# An antibody Fv against thioredoxin

Thioredoxin is a small redox protein. The site considered here is the surface around its active-site cysteines, formed by several loops, adjoining helices and the edge of a strand.

Target: MKRVRNPVIKKPVEITENTFNDFITRKKYAIIDCWAAWCMPCRIIAPSIEKIAEEYGDKVAVGKLDVDKNRGIASKFGIMSIPTVLFFRDGHLVDNIIGAVPKHVLEEKLKQVMG

Starting design: VH: QVQLQQSGPELVRPGVSVKISCKGSGYNFEYYAMHWVKQSHAKSLEWIGVFFIYFEKANYNQKFKGRATMTVDKSSSTAYMELARLTSEDSAIYYCARSDGYNIFSLKLDYWGQGTSVTVSS VL: DIVLTQSPASLAVSLGQRATISCRASESLSKLGRNFLNWFQQKPGQPPKLLISAASKLESGVPARFIGSGSGTDFSLNIHPVEEDDTAMYFCQQNLSDTFTFGGGTKLEIK

Co-folded model of the target and the binder:
């Protein structure tokens, strides 16, 4: 259920192993920023992920996943480098971007995923 | 081929600033990060920081924060590092070095400039 | 800051023999199944040259006689067979933390 009148700015949701499956299925589309506290380039894209959450949060579940704290998920999706942004459609991983990229590259990929 | 060409030697007095340039060629300059490294007497290497050129974001070694300033002129493919309030301990060779890409495994210093000698004398 | 301790500080090795250089880190450099430890060679009057990244990955154009190994906090560089051209300083370097650090260096001479 969407809250059309709610002025609250949508932010990326922190994902854990316990919340992962619900997160990727709560909306048709999801985007996950895989990061770690020690990752210098991960901090470069964090503002872009926050902006995407603000702009697309009604249609897209936007989250972030600490790969140090969620090693099982990182292993399942073969996260070998960070930052890595995962793109889901209908609960299934359909694409990714490895490395820090500009916001518009993230948006272009998201739009491709959304069709 | 990839080349990083640094500005020439500097002889300066204590208390002034020096600004070193590093011109990149043979690659797409803004898609890489530029690092700066100090080599003092007897081979000691100290990393000063990195400038992520496309994003115009810097990360400094705390030791140099507030004294070192990294900047870039994308139109001339040139990186700069300015070091302020110099003392004799700043006499060293200063290198620029690039890293490719913007993921954690691409932060390797694969090409280096020839070095710029800075001598601080009273 | 992550401290890297190299040993020995210098060594002399006969032509054709094996040189072994050790690098110990003050904390683990292993994350995501990878090692954030690099090796550099620096010949007199030259900038450092990247030899090995990720503890064991040989960089392009570097001879196969340079072999990096190790994980966690303990790493080594082996050079076998040692050649005349290998006379240089060798540095380990970590690129895991927000502040990159280098080892103190090891001078290799061919006797």
């Amino acid at each position: 259920m969407k809250r059309v009148r709610n002025p609250v700015i949508k932010k990326p949701v922190e994902i854990t192993e316990n919340t992962f499956n619900d997160f990727i299925t709560r909306k048709k589309y999801a985007i996950i920023d895989c990061w770690a506290a020690w990752c210098m380039p991960c901090r470069i894209i964090a503002p872009s992920i926050e902006k995407i959450a603000e702009e697309y949060g009604d249609k897209v579940a936007v989250g972030k996943l600490d790969v140090d704290k969620n090693r099982g998920i990182a292993s399942k999706f073969g996260i070998m480098s960070i930052p890595t942004v995962l793109f889901f459609r209908d609960g299934h991983l359909v694409d990714n971007i490895i490395g820090a990229v500009p916001k518009h590259v993230l948006e272009e990929k998201l739009k491709q995923v959304m069709g | 081929q990839v080349q990083l060409q640094q500005s020439g030697p500097e002889l300066v007095r204590p208390g002034v600033s020096v600004k070193i340039s590093c011109k990149g060629s043979g690659y797409n300059f803004e898609y890489y990060a530029m690092h700066w490294v100090k080599q003092s007497h007897a081979k000691s290497l100290e990393w000063i920081g990195v400038f992520f050129i496309y994003f115009e974001k810097a990360n400094y070694n705390q030791k140099f924060k507030g004294r070192a300033t990294m900047t870039v002129d994308k139109s001339s493919s040139t990186a700069y590092m300015e070091l302020a309030r110099l003392t004799s301990e700043d006499s060293a060779i200063y290198y620029c070095a690039r890293s490719d890409g913007y993921n954690i495994f691409s932060l390797k210093l694969d090409y280096w400039g020839q070095g710029t000698s800075v001598t601080v004398s009273s | 800051d992550i401290v890297l301790t190299q040993s020995p500080a210098s060594l002399a090795v006969s032509l054709g023999q094996r040189a072994t250089i050790s690098c110990r880190a003050s904390e683990s450099l292993s994350k995501l199944g990878r090692n954030f430890l690099n090796w550099f060679q620096q010949k007199p009057g030259q900038p450092p040259k990247l030899l090995i990244s990720a503890a064991s990955k040989l960089e392009s154009g570097v001879p196969a006689r340079f072999i990096g190994s190790g994980s966690g906090t303990d790493f080594s560089l082996n050079i076998h067979p040692v050649e005349e051209d290998d006379t240089a300083m060798y540095f380990c370097q970590q690129n895991l933390s927000d502040t990159f650090t280098f080892g103190g260096g090891t001078k290799l001479e061919i006797k």

Numbering is sequential along each chain. Binder residues are marked VH or VL, and unmarked residues belong to thioredoxin. All structures and binding effects are computed rather than measured, so they may be mistaken. Each design is made from the best so far, the reference, and compared with it.

## Around Ser81, Arg43 and Pro102

VH Phe52 in CDR-H2 rests on Met40 and Ile44, and VH Asn103 in CDR-H3 hydrogen-bonds to Ser81. What do VH Phe52Tyr and Asn103Asp do?

Prediction: Binding is essentially unchanged. Both new residues resemble the old in shape and keep their partners, with the aspartate also lying against Ser81. The starting design remains the reference.

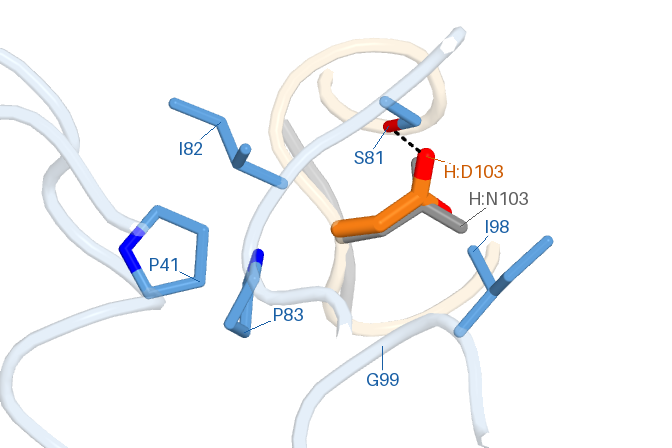
VH Asn103Asp near Ser81 and Ile82, with the old side chain gray, the new one orange and target residues blue. Here and below, any dashes link polar atoms that lie close in one sampled model; the text goes by what most predictions agree on, which may be fewer bonds.

In CDR-L3, VL Leu96 touches Trp38 and VL Asp98 forms a salt bridge with Arg43. How do VL Leu96Phe and Asp98Gly fare?

Prediction: The pair is predicted to weaken binding. Phenylalanine still meets Trp38, but glycine gives up the salt bridge, and VH Phe52 loses Met40. Either substitution could be responsible.

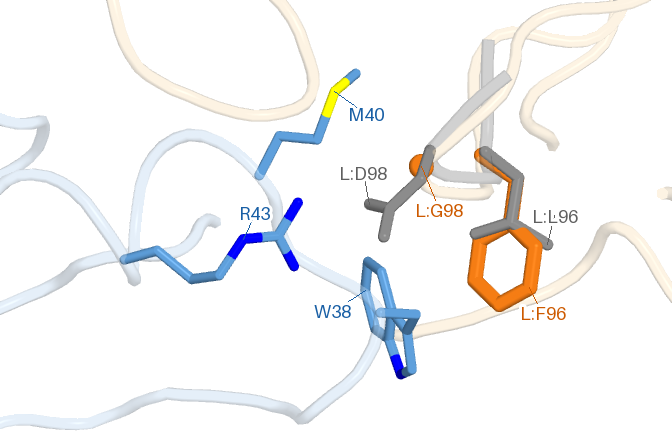
VL Asp98Gly and Leu96Phe with Trp38, Met40 and Arg43.

VH Phe105 in CDR-H3 lies against Met80 and Ser81. What if VH Phe105Tyr accompanies VL Asp98Glu, which lengthens Arg43's partner?

Prediction: The computed effect is neutral. Glutamate keeps the salt bridge and reaches Met40, while tyrosine only grazes Ser81. Gains and losses may cancel.

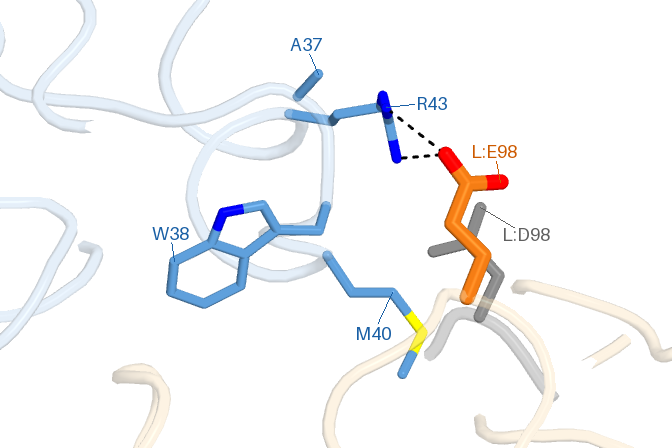
VL Asp98Glu with Trp38, Met40 and Arg43.

VH Tyr54 in CDR-H2 sits on Pro102. What comes of VH Tyr54Phe with VL Leu96Phe beside Trp38?

Prediction: The combination is computed to be unfavorable. Both residues keep their partners, so the contacts offer no explanation. VL Leu96Phe appears in both weakened designs, making it a suspect, though it is never tested alone.

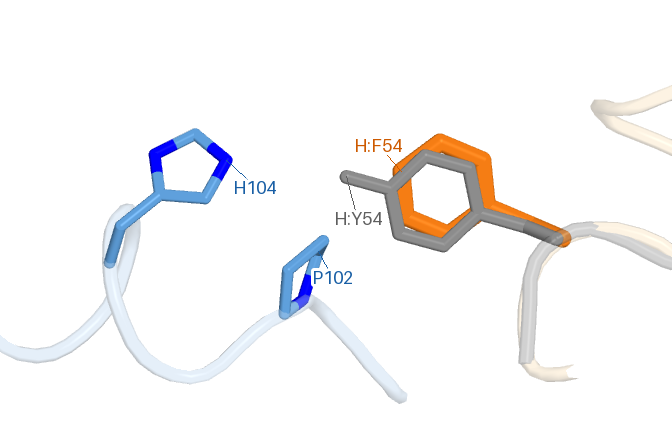
VH Tyr54Phe beside Pro102 and His104.

VL Arg34 in CDR-L1 just brushes Met80. Does VL Arg34Leu matter when paired with VH Asn103Glu at the Ser81 hydrogen bond?

Prediction: Predicted binding stays about level. Glutamate preserves the bond, and leucine is as peripheral as arginine was. Neither position appears to need a particular charge here.

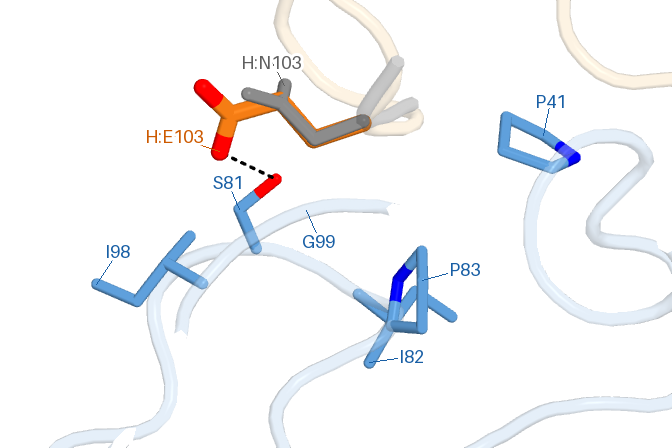
VH Asn103Glu near Ser81, Ile82 and Pro83.

## Around Trp38 and Pro41

VH Leu107 in CDR-H3 covers Pro41, while VL Leu32 in CDR-L1 touches Trp38, Val67 and Ile82. What follows from VH Leu107Ser and VL Leu32Val?

Prediction: These substitutions are predicted to destabilize the complex. Serine makes no lasting contact, and valine retains only Trp38. The shorter side chains probably leave hydrophobic surface uncovered.

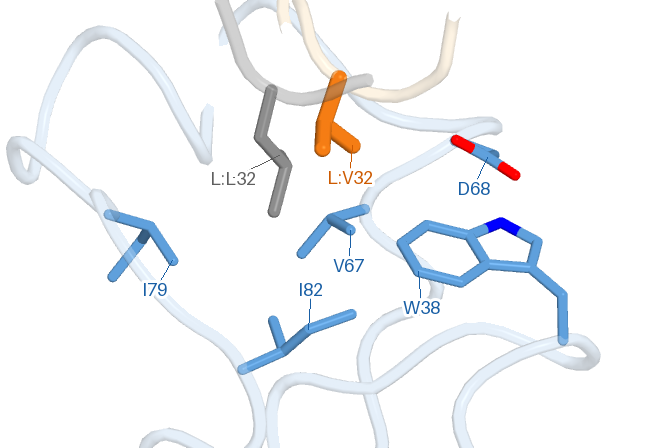
VL Leu32Val with Trp38, Val67 and Ile82.

VH Ile104 in CDR-H3 nestles among Trp38, Cys39, Pro41 and Ile82, and its backbone hydrogen-bonds to that of Ile82. VL Lys31 in CDR-L1 touches Trp38 and pairs with Asp68. What about VH Ile104Trp and VL Lys31Phe, plus VH Tyr54Pro at Pro102 and VL Asp98Gly at Arg43?

Prediction: Predicted binding is far weaker. The model finds no reliable placement, so new contacts cannot be read. Tryptophan may overcrowd the site, and both salt-bridge partners are gone, but these causes cannot be separated.

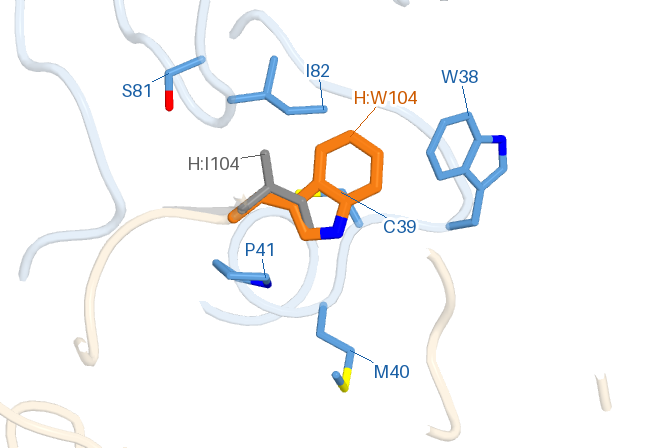
VH Ile104Trp with Trp38, Cys39, Pro41 and Ile82.

Returning to the partners of Ser81 and Arg43, what do VH Asn103Gln and VL Asp98Tyr bring?

Prediction: There is little computed change. Glutamine keeps the Ser81 bond. Tyrosine lies along Trp38, Cys39, Met40 and Arg43 and hydrogen-bonds to the Ala37 and Cys39 backbone. The salt bridge seems replaceable when other contacts compensate.

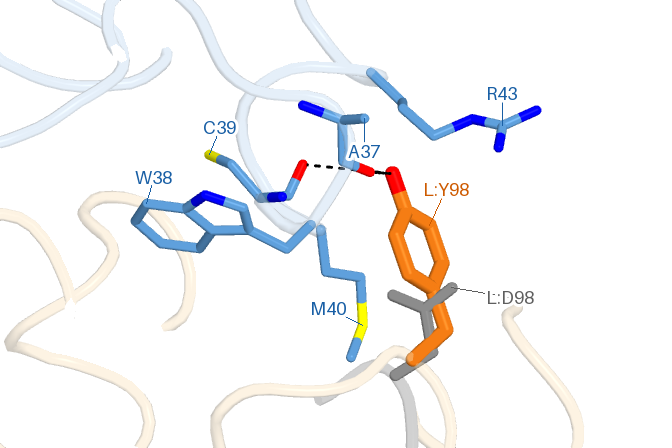
VL Asp98Tyr with Ala37, Trp38, Cys39, Met40 and Arg43.

Now take VH Ile104Glu by Pro41 and Ile82, VL Lys31Ala by Trp38 and Asp68, VL Arg34Met near Met80 and VL Leu96Met on Trp38. What is their joint effect?

Prediction: The predicted effect is negative. Glutamate has no stable target contact, and alanine keeps Trp38 but loses Asp68. The methionines preserve the earlier contacts. The cost of burying a charge at VH 104 is one plausible cause.

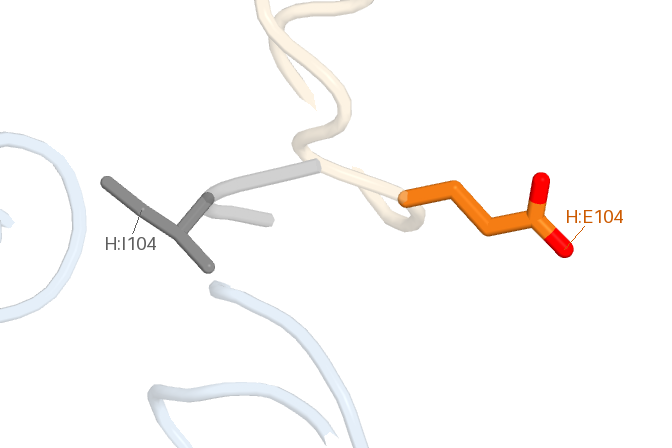
VH Ile104Glu, with the reference overlaid on the new pose and no target residue near enough to be drawn.

## CDR-H3 and its neighbors

VH Tyr102 in CDR-H3 rests on Ala100, and their backbones share a hydrogen bond. How does VH Tyr102Leu fare with VH Ile104Gln, again beside Trp38, Cys39, Pro41 and Ile82?

Prediction: The pair is predicted to strengthen binding, and this design becomes the reference. Leucine keeps only the backbone bond. Glutamine still touches Trp38, Cys39 and Pro41, retains the Ile82 backbone bond and adds a hydrogen bond to the Met40 backbone. Its neutral amide can donate hydrogen bonds and is cheaper to bury than glutamate, which may explain the contrast, though leucine may also contribute.

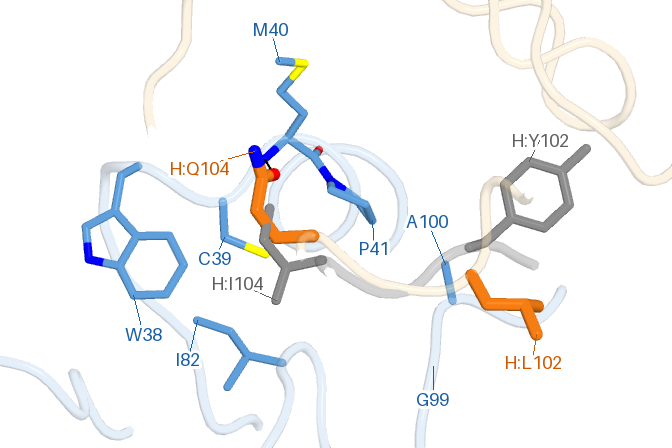
VH Ile104Gln and Tyr102Leu with Trp38, Met40, Pro41, Ile82 and Ala100.

In this reference, VH Phe52 covers Met40, Pro41 and Ile44, and VH Leu102 bonds to Ala100. VL Arg34 bonds to the Met80 backbone, and VL Phe36 in CDR-L1 touches Trp38. What do VH Phe52Pro, VH Leu102Met, VL Arg34Lys and VL Phe36Trp do?

Prediction: Together they are computed to be strongly unfavorable. Proline reaches only Ile44 and lysine loses Met80, while methionine and tryptophan keep the old contacts. Losing the aromatic ring, and perhaps distorting CDR-H2, is a likely contributor.

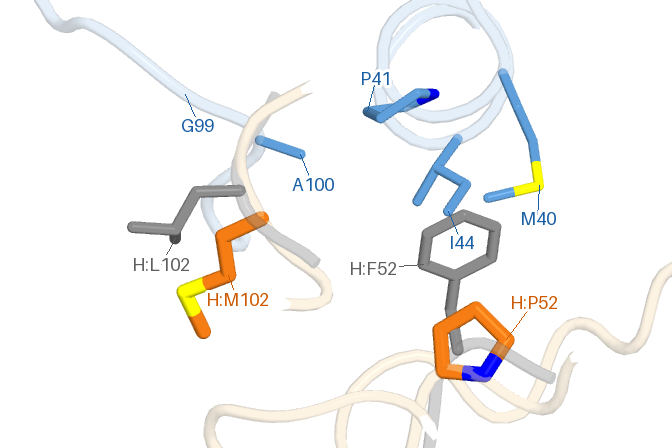
VH Leu102Met and Phe52Pro with Met40, Pro41, Ile44 and Ala100.

VH Asn103 now touches Ser81 without a hydrogen bond, and VH Phe105 has no consistent contact. What happens with VH Asn103Thr and Phe105Gln?

Prediction: They are predicted to stabilize the complex, and both are carried forward. Threonine touches Ser81 and Ile82. Glutamine lies on Ser81 and hydrogen-bonds to the Met80 and Ile82 backbone, while VL Arg34 leaves Met80. Exposed backbone probably suits an amide better than a phenyl ring.

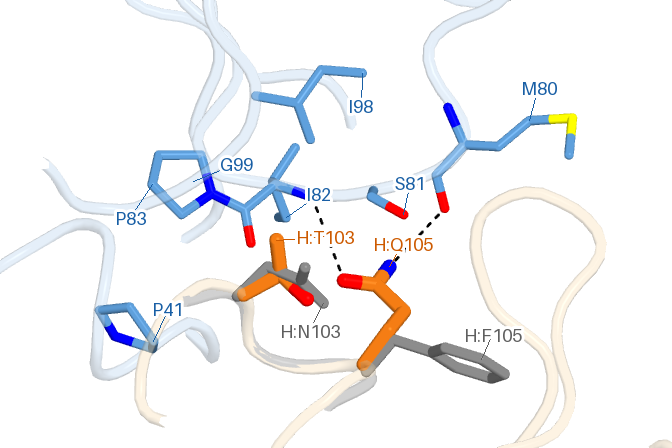
VH Asn103Thr and Phe105Gln with Met80, Ser81 and Ile82.

## The flanks of the site

VH Phe55 in CDR-H2 contacts Ile44, Ala100, Val101 and Pro102. VL Lys31 meets Trp38 and Asp68, and VL Leu32 now touches Val67, Met80 and Ile82. VL Ser97 in CDR-L3 skims Trp38 and Met40. What of VH Phe55Leu with VL Lys31Arg, Leu32Met and Ser97Lys?

Prediction: Predicted binding is stronger, giving a new reference. Leucine adds Ile45, methionine adds Trp38 and Ile79, and lysine rests on Trp38 with a backbone-to-backbone hydrogen bond. Arginine keeps Trp38 without the salt bridge, and VH Gln105 loses its Met80 bond. Broader hydrophobic coverage may outweigh those losses.

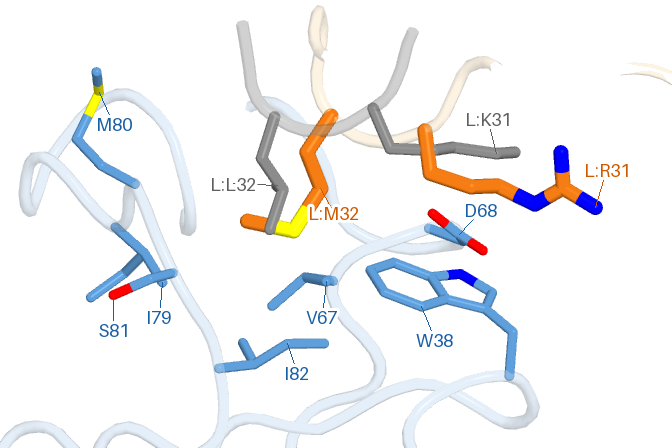
VL Leu32Met and Lys31Arg with Trp38, Val67, Asp68, Ile79 and Ile82.

VH Glu30 in CDR-H1 makes no regular contact, while VH Tyr54 lies on Val101 and Pro102. Do VH Glu30Thr and Tyr54Gly matter?

Prediction: Computed binding hardly shifts, and the reference stands. Threonine stays clear of the target, and glycine only grazes Pro102. The ring at VH 54 appears dispensable here.

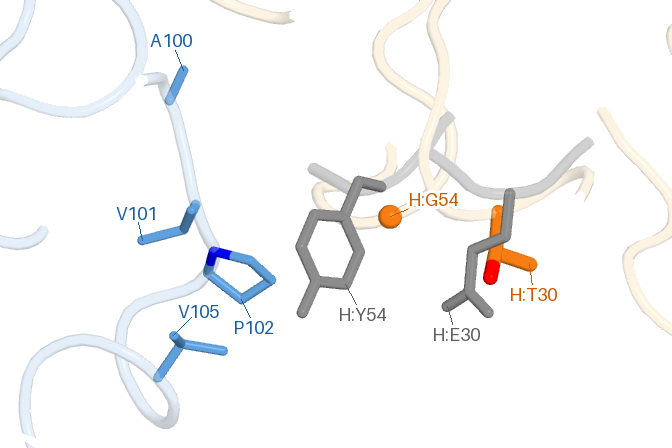
VH Tyr54Gly and Glu30Thr with Val101, Pro102 and Val105.

## What thioredoxin asks of a binder

The best design combines VH Phe55Leu, Tyr102Leu, Asn103Thr, Ile104Gln and Phe105Gln with VL Lys31Arg, Leu32Met and Ser97Lys. It is predicted to bind far more strongly than the start, with a confidently modelled interface.

Final design: VH: QVQLQQSGPELVRPGVSVKISCKGSGYNFEYYAMHWVKQSHAKSLEWIGVFFIYLEKANYNQKFKGRATMTVDKSSSTAYMELARLTSEDSAIYYCARSDGLTQQSLKLDYWGQGTSVTVSS VL: DIVLTQSPASLAVSLGQRATISCRASESLSRMGRNFLNWFQQKPGQPPKLLISAASKLESGVPARFIGSGSGTDFSLNIHPVEEDDTAMYFCQQNLKDTFTFGGGTKLEIK

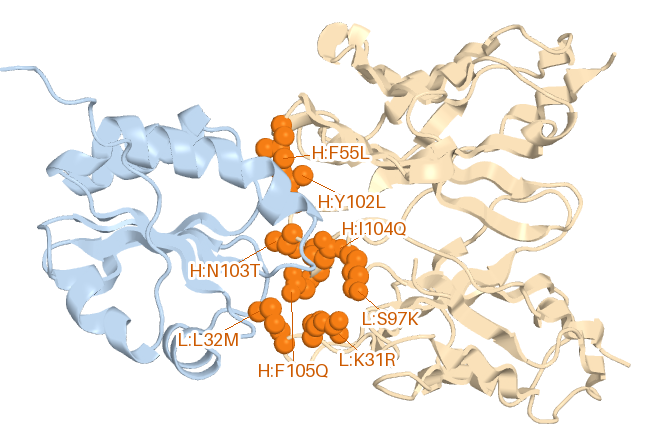
The final complex, with thioredoxin pale blue, the binder pale orange and substituted side chains as orange spheres.

The predictions favor a CDR-H3 that hydrogen-bonds to target backbone: VH 102 to Ala100 through its own backbone, glutamine at VH 104 to Met40 and Ile82, and glutamine at VH 105 to Ile82. VH 103 accepts various polar residues, with threonine in the best design.

Around this center they favor hydrophobic cover: an aromatic VH 52 over Met40 and Ile44, leucine at VH 55 and 107, and a long, flexible VL 32 reaching Val67 and Ile82. VL 31, 36, 96 and 97 surround Trp38, while VL 98 can meet Arg43 with an acid or tyrosine.

The predictions disfavor designs with glutamate or tryptophan at VH 104, proline in CDR-H2, shortened side chains at VH 107 and VL 32, phenylalanine at VL 96 or glycine at VL 98. Because every substitution is tested alongside others, these preferences remain inferences.